Interviewer: The target is an NADH-dependent flavin reductase from Actinomycetes.

Target sequence: MAAEVTPEEFRNAMARFPSGVVVVTASCEDDTPRGFTASSFCSVSLEPPLVLVCLADAADSSAVFARCDHFAVSVLAPEHQPLALLFATKGADKFSDALLQPSPFGLPTVREAPVQLDCAAYARYPAGDHTILIGRVTGVRLGEGSPMVYCEREFRRLC

Starting minibinder: SDDDDDDKVKVFVFNFIKAKVKDGNRTLSEEEFDAVKKEVDKIVEKIVKELGGDDNVEELEPENGLPGLNIFAYKFKDKDGNSHQYIVQVQIER

Backbone model:
């Protein structure tokens, strides 16, 4: 008689927690970009300024993020829902979209995102089937729009 | 300088009207998922034919970054060689 939480039970619980949505990007050694969508983003520290994001070890981009020295984080607005879905899809052509623009480090960021962060990789911690990627924030750019919310398996606006 | 229609990725969001679910916001059952997928596949097949695409439609899978996200994703080329990516978000209507 095992009383373990099933993956479905866990996903259902997490879907009820409202979160922001980010797109995280980095480049391979050959400058080929990679990126993913996540809701597992939060602040970690003020001094130094640290954030985290969690990446599935099975994700197509996991090898790049395991070794990258820099990555970018774009906090999405509701108008970016197509990008949120695009970067949440394995095998999609993610980087030809006109809503992407280069950061000062040449990494793709989301144009007009409410927040763009430049990050230096700070630490990585394996945690189950994910890696917790910690970034030291080295640059901040703020846009005008309101951030989107992901909750109950839907993308929503703040009222 | 934004007239590059041939290279744009298309993303669609569908709301499906299906049988109401007693417990509200949950993962689709396997049977519900299969029924929705059959409807989406028919729509995508029609679009591929209208664009003159070949039968090499690639189905793509979601990643685990957004808990419980229900999507179907497709990639194909039309008769002119332009790439199309259709990402269909599925929501359960209450």
């Amino acid at each position: 008689m095992a009383a373990e939480v099933t993956p479905e039970e866990f996903r259902n619980a997490m879907a009820r927690f409202p979160s922001g949505v980010v797109v995280v990007t980095a480049s391979c050694e050959d400058d080929t970009p990679r990126g993913f969508t996540a809701s597992s983003f939060c602040s970690v520290s003020l001094e130094p300024p640290l954030v985290l994001v969690c990446l599935a070890d099975a994700a197509d981009s996991s090898a790049v993020f395991a070794r990258c020295d820099h990555f970018a984080v774009s906090v999405l607005a509701p108008e970016h829902q197509p990008l949120a879905l695009l970067f949440a899809t394995k095998g999609a052509d993610k980087f030809s979209d006109a809503l992407l623009q280069p950061s000062p480090f040449g990494l793709p960021t989301v144009r007009e995102a409410p927040v763009q962060l430049d990050c230096a990789a700070y630490a990585r911690y394996p945690a189950g089937d994910h890696t917790i990627l910690i970034g030291r924030v080295t640059g901040v750019r703020l846009g005008e729009g309101s951030p989107m919310v992901y909750c109950e398996r839907e993308f929503r606006r703040l009222c | 300088s934004d007239d590059d229609d041939d290279d744009k990725v298309k993303v669609f969001v569908f709301n499906f009207i299906k049988a109401k679910v007693k417990d509200g916001n949950r993962t689709l059952s396997e049977e519900e998922f299969d029924a929705v997928k059959k409807e989406v596949d028919k729509i995508v097949e029609k679009i591929v034919k209208e664009l003159g695409g070949d039968d090499n439609v690639e189905e793509l899978e979601p990643e685990n970054g957004l808990p419980g996200l229900n999507i179907f994703a497709y990639k194909f080329k039309d008769k002119d060689g332009n790439s199309h990516q259709y990402i269909v978000q599925v929501q359960i209507e209450r």

All structures and binding outcomes here are computed predictions, not measurements.

The first trial changes binder Val9 to Asn, Arg26 to Tyr, Pro62 to Trp and Gln85 to Met. Is my colleague right to expect poorer binding?

Designer: Yes, predicted binding is far worse, with no reliable placement on the target. Gln85 originally lies against target Ala92 and Asp93 and hydrogen-bonds to the latter's backbone. Methionine lacks its polar amide, but any of the replacements could be responsible.

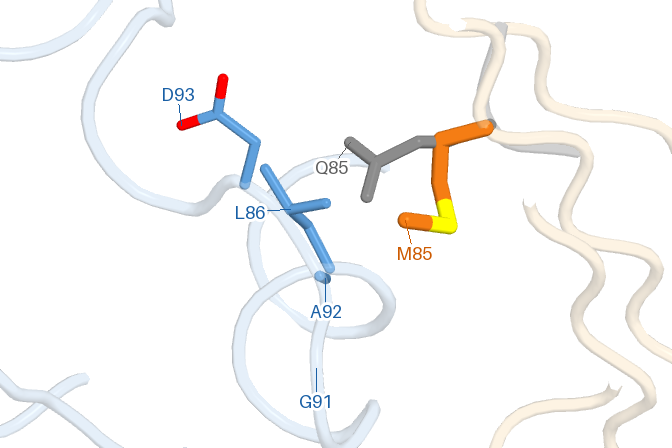
Binder Gln85 to Met near target Ala92 and Asp93, with the old side chain gray, the new one orange and target residues blue. The close-ups each come from a single predicted structure, whose polar contacts are dashed; the text follows the consensus of the predictions, so the two can differ.

Interviewer: True or false: with Glu63 to Asp and Gln89 to Phe, predicted binding falls.

Designer: False; it improves, and both carry forward. In a binder loop, Asp63 keeps the backbone hydrogen bond to target Ala88, shedding both a salt bridge to Lys94 and an unfavorable approach to Asp60. Strand residue Phe89 gives up a hydrogen bond to target Gln81, but its ring plausibly suits the nonpolar Leu85 and Phe155.

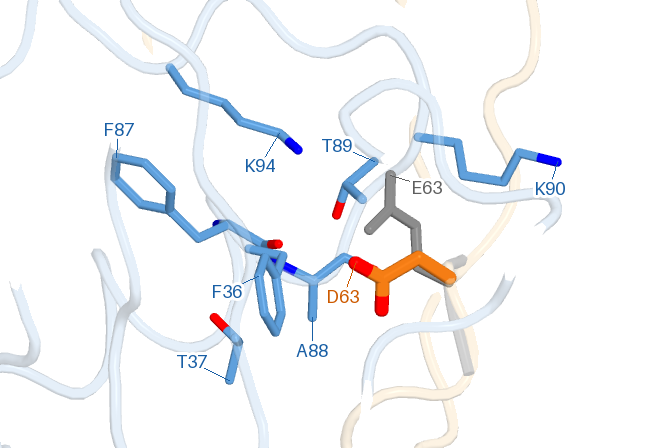
Binder Glu63 to Asp near target Ala88, Lys90 and Lys94.

Interviewer: What do Ile87 to Ala and Phe89 to Asn do to the complex?

Designer: They greatly weaken it in the prediction. Both strand positions still touch target Leu85, but Ala87 loses Leu86 and Asn89 loses Phe155. The smaller side chains probably leave this hydrophobic patch poorly covered.

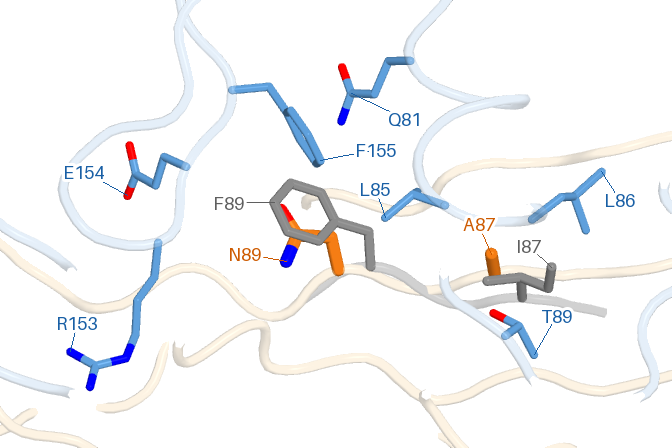
Binder Ile87 to Ala and Phe89 to Asn near target Leu85, Leu86 and Phe155.

Interviewer: Give me a call on Asp63 to Asn, Gln85 to Tyr, Ile87 to Leu and Phe89 to Met: keep, cut or indifferent?

Designer: Cut; modelled binding is much worse. Asn63 loses contact with target Lys90, and Met89 trades Leu85 for Glu154. Tyr85 and Leu87 retain their predecessors' partners. These modest shifts don't readily explain so large a drop.

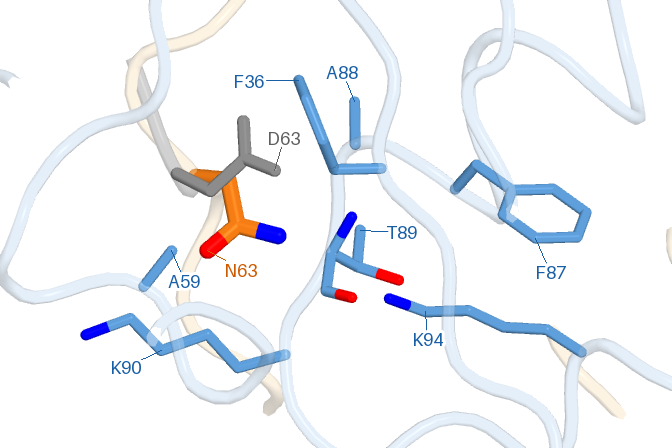
Binder Asp63 to Asn near target Ala88 and Lys90.

Interviewer: Are Arg26 to Tyr and Leu69 to Tyr tolerated without loss of affinity?

Designer: No, predicted affinity drops sharply. Tyr26 exchanges a salt bridge with target Glu152 for backbone hydrogen bonds to Asn12 and Arg153. Tyr69 still meets target Leu85 and adds Ala88, but loses Phe155 and its backbone bond to Tyr150. The larger ring may unseat this binder loop.

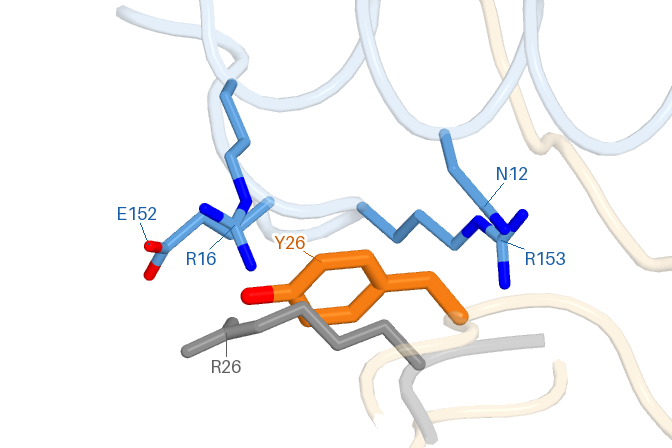
Binder Arg26 to Tyr near target Asn12, Glu152 and Arg153, with the old binder laid onto the new pose.

Interviewer: My colleague expects Gly65 to Tyr and Gly68 to Tyr to bind more poorly than the best design so far. Your opinion?

Designer: Your colleague is right: the prediction is far worse and yields no dependable pose. These loop glycines hydrogen-bond through their backbones, Gly65 to target Ser39 and Gly68 to Arg153. Glycine permits tight turns and close approach, which bulky rings probably obstruct.

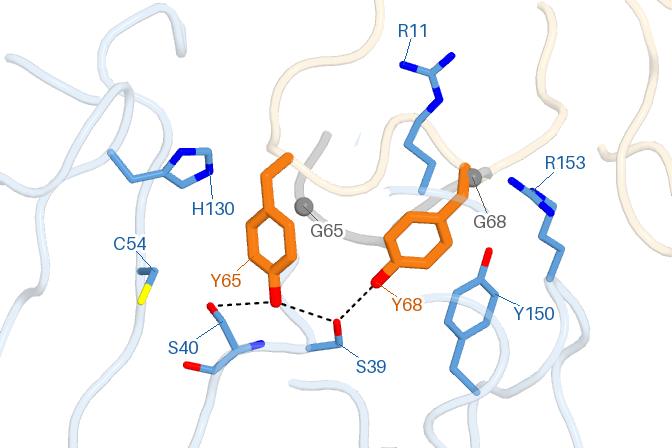
Binder Gly65 to Tyr and Gly68 to Tyr near target Ser39 and Arg153.

Interviewer: True or false: with Pro62 to Lys and Gln85 to Asn, the binder no longer holds on as well.

Designer: True, it is predicted to bind less well. Position 62 only grazes the target either way. The shorter Asn85 keeps the hydrogen bond to target Asp93's backbone but no longer packs against that residue, and binder Pro67 loses packing against Tyr150. Reduced reach or a looser loop could contribute.

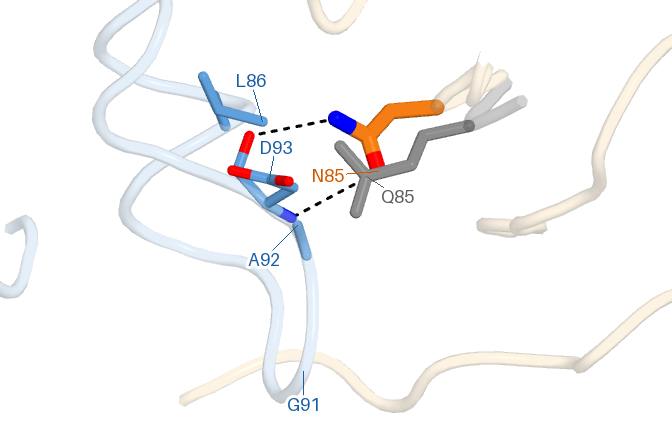
Binder Gln85 to Asn near target Ala92 and Asp93.

Interviewer: How do Asp7 to Lys, Arg26 to Leu, Asp63 to Glu and Phe89 to Gln affect the complex's strength?

Designer: Nothing notable changes in predicted strength, so none is retained. Position 7 makes no lasting contact, and Leu26 loses the salt bridge to target Glu152. Glu63 again approaches target Asp60, while Gln89 regains Gln81 but loses Leu85. Undoing the earlier beneficial pair may be offset by the other replacements.

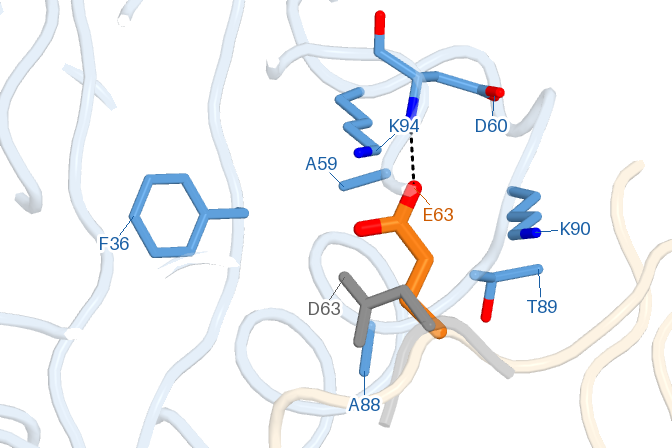
Binder Asp63 to Glu near target Asp60, Ala88 and Lys90.

Interviewer: Keep, cut or indifferent on Val13 to Thr and Ala73 to Glu?

Designer: Cut; computed binding is far worse, with no trustworthy pose. Val13 rests on target Pro82 and Leu85, while Ala73 just brushes Thr89. Adding a hydroxyl and a charge to these strands may be costly if they become buried.

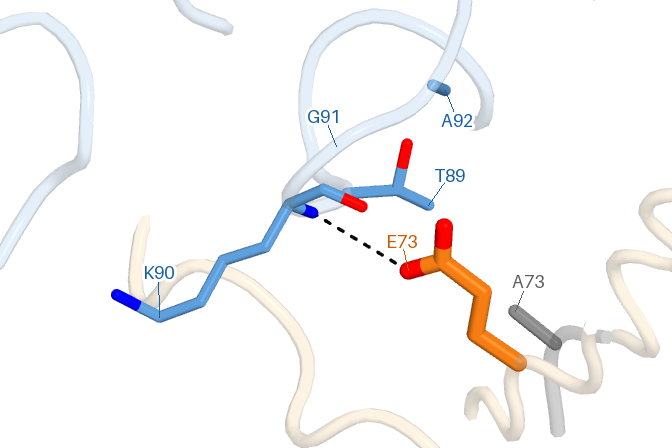
Binder Ala73 to Glu near target Thr89.

Interviewer: Can the binder take Leu66 to Tyr and Ile71 to Val without losing affinity?

Designer: No, predicted affinity falls steeply, and the binder's placement becomes uncertain. Leu66 nestles among target Val21, Thr37, Ser39, Tyr150 and Phe155, where tyrosine may be too large. Ile71 makes only glancing contact, though its replacement could also matter.

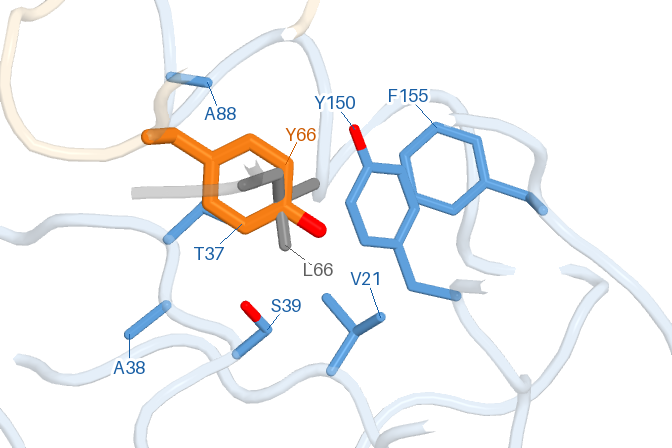
Binder Leu66 to Tyr near target Val21, Thr37, Ser39, Tyr150 and Phe155.

Interviewer: Is it true, as my colleague thinks, that Arg26 to Leu with Asn64 to Gly binds more poorly?

Designer: No, it is predicted to bind more strongly and becomes the best design so far. Leu26 gives up the salt bridge to target Glu152 but also escapes the like charge of Arg156. Position 64 has no steady contact before or after, though glycine may ease the loop's turn. Binder Phe14 now meets target Pro82 and Leu86, while Val13 leaves that helix. Neither replacement can take sole credit.

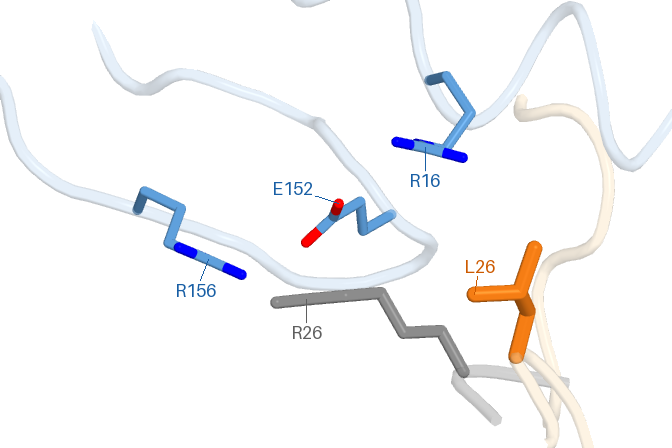
Binder Arg26 to Leu near target Arg16, Glu152 and Arg156.

Interviewer: True or false: Leu60 to Thr, Asp63 to Tyr, Pro67 to Tyr and Arg94 to Lys reduce binding.

Designer: True, by a wide margin in the prediction. Thr60 swaps packing on target Thr89, Gly91 and Ala92 for a hydrogen bond to Lys90's backbone. Tyr63 reaches target Phe36 but loses its backbone pairing with Ala88, and Tyr67 adds Phe10, Arg11 and Met14. Lys94 loses a salt bridge to target Glu152. The new aromatic contacts apparently cannot compensate.

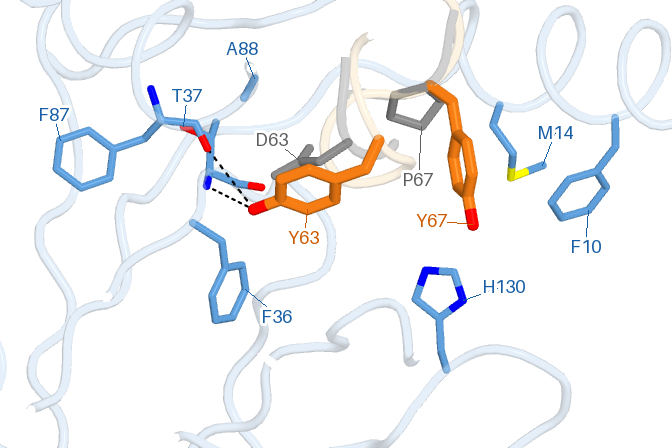
Binder Asp63 to Tyr and Pro67 to Tyr near target Phe10, Met14, Phe36 and Ala88.

Interviewer: What do Lys10 to Val, Phe12 to Asn, Asn15 to Val and Ile71 to Leu do to the complex?

Designer: They strengthen the modelled complex, and all carry forward. Val10 gains contact with target Asp93 and Ser96, while Asn12 largely releases Leu86 and Ser96. Position 15 stays off the interface, though valine suits a strand. Leu71 adds target Leu85 to its Thr89 contact, and binder Phe14 and Phe16 also reach Leu85. Fuller burial of that leucine may explain the gain.

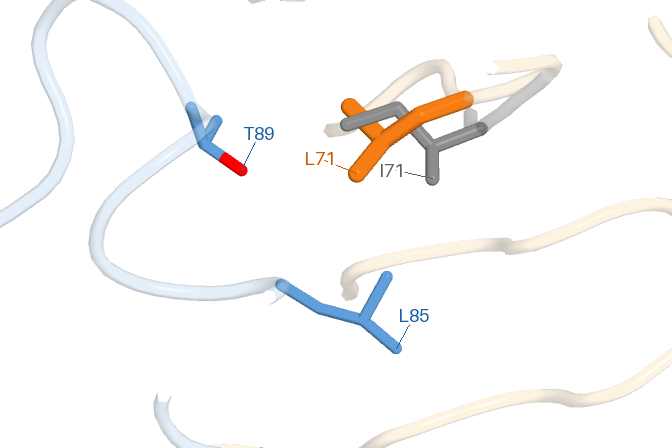
Binder Ile71 to Leu near target Leu85 and Thr89.

Interviewer: What is your call on Leu66 to Asp and Pro67 to Leu?

Designer: Cut; predicted binding worsens. Asp66 hydrogen-bonds to target Ser39 and Ser40, while Leu67 takes over Leu66's site beside Thr37, Tyr150 and Phe155, suggesting that it favors leucine. The shift costs backbone bonds from binder Gly65 to Ser39 and Leu69 to Tyr150, which may explain the decline.

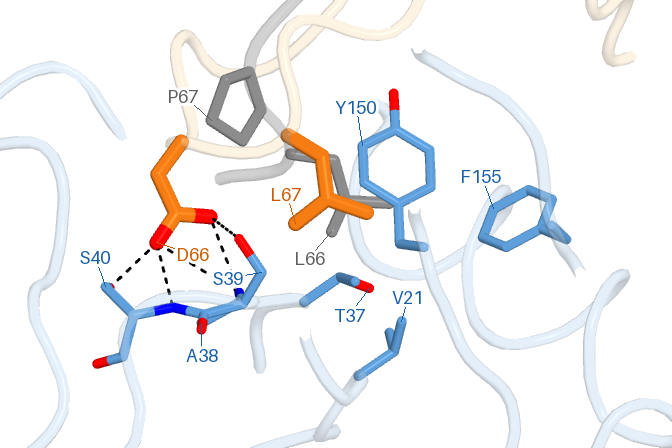
Binder Leu66 to Asp and Pro67 to Leu near target Ser39, Ser40, Tyr150 and Phe155.

Interviewer: Are Glu61 to Met and Ile92 to Lys tolerated?

Designer: Yes, with predicted affinity about unchanged, so the best design so far stands. Position 61 bonds to target Lys90 backbone to backbone, which methionine does equally well. Position 92 only skims target Glu154 either way.

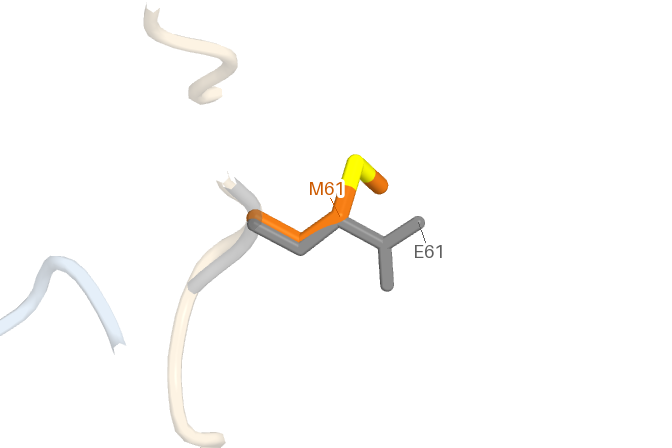
Binder Glu61 to Met, with no target residue close enough to be drawn.

Interviewer: Which design comes out best overall?

Designer: The one combining Lys10 to Val, Phe12 to Asn, Asn15 to Val, Arg26 to Leu, Glu63 to Asp, Asn64 to Gly, Ile71 to Leu and Gln89 to Phe. Its predicted binding is far better than the start's, with a confidently modelled interface.

Final sequence: SDDDDDDKVVVNVFVFIKAKVKDGNLTLSEEEFDAVKKEVDKIVEKIVKELGGDDNVEELEPDGGLPGLNLFAYKFKDKDGNSHQYIVFVQIER

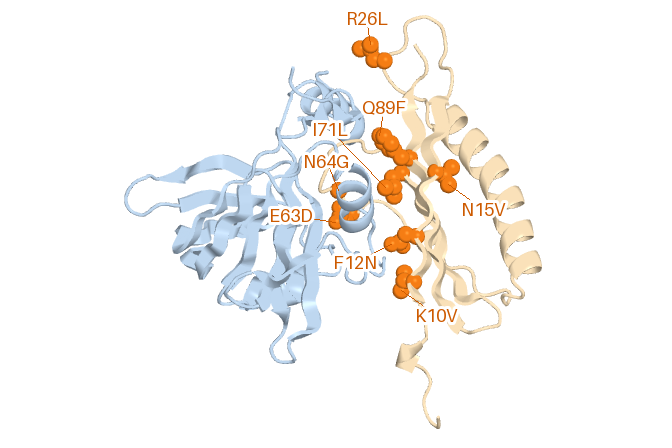
The final complex, with the target pale blue, the binder pale orange and side chains that differ from the start as orange spheres.

Interviewer: What does this target want from a binder?

Designer: The predictions favor hydrophobic cover over target Pro82, Leu85, Leu86 and Phe155, supplied by binder Phe14, Phe16, Leu69, Leu71, Ile87 and Phe89. They favor a loop that sets Leu66 against target Tyr150 and Phe155, with Gly65, Pro67, Gly68 and Leu69 making backbone hydrogen bonds. Along target residues 88 to 93, they favor nonpolar Leu60 and Val10, a short acidic Asp63, glutamine's reach at 85 and backbone pairing at 61, where the side chain seems to matter little.

Because the replacements come in groups, individual preferences remain inferences. Still, the predictions argue against crowding that loop with tyrosines, shrinking the side chains that cover the hydrophobic patch, or trading away backbone hydrogen bonds for new side-chain contacts.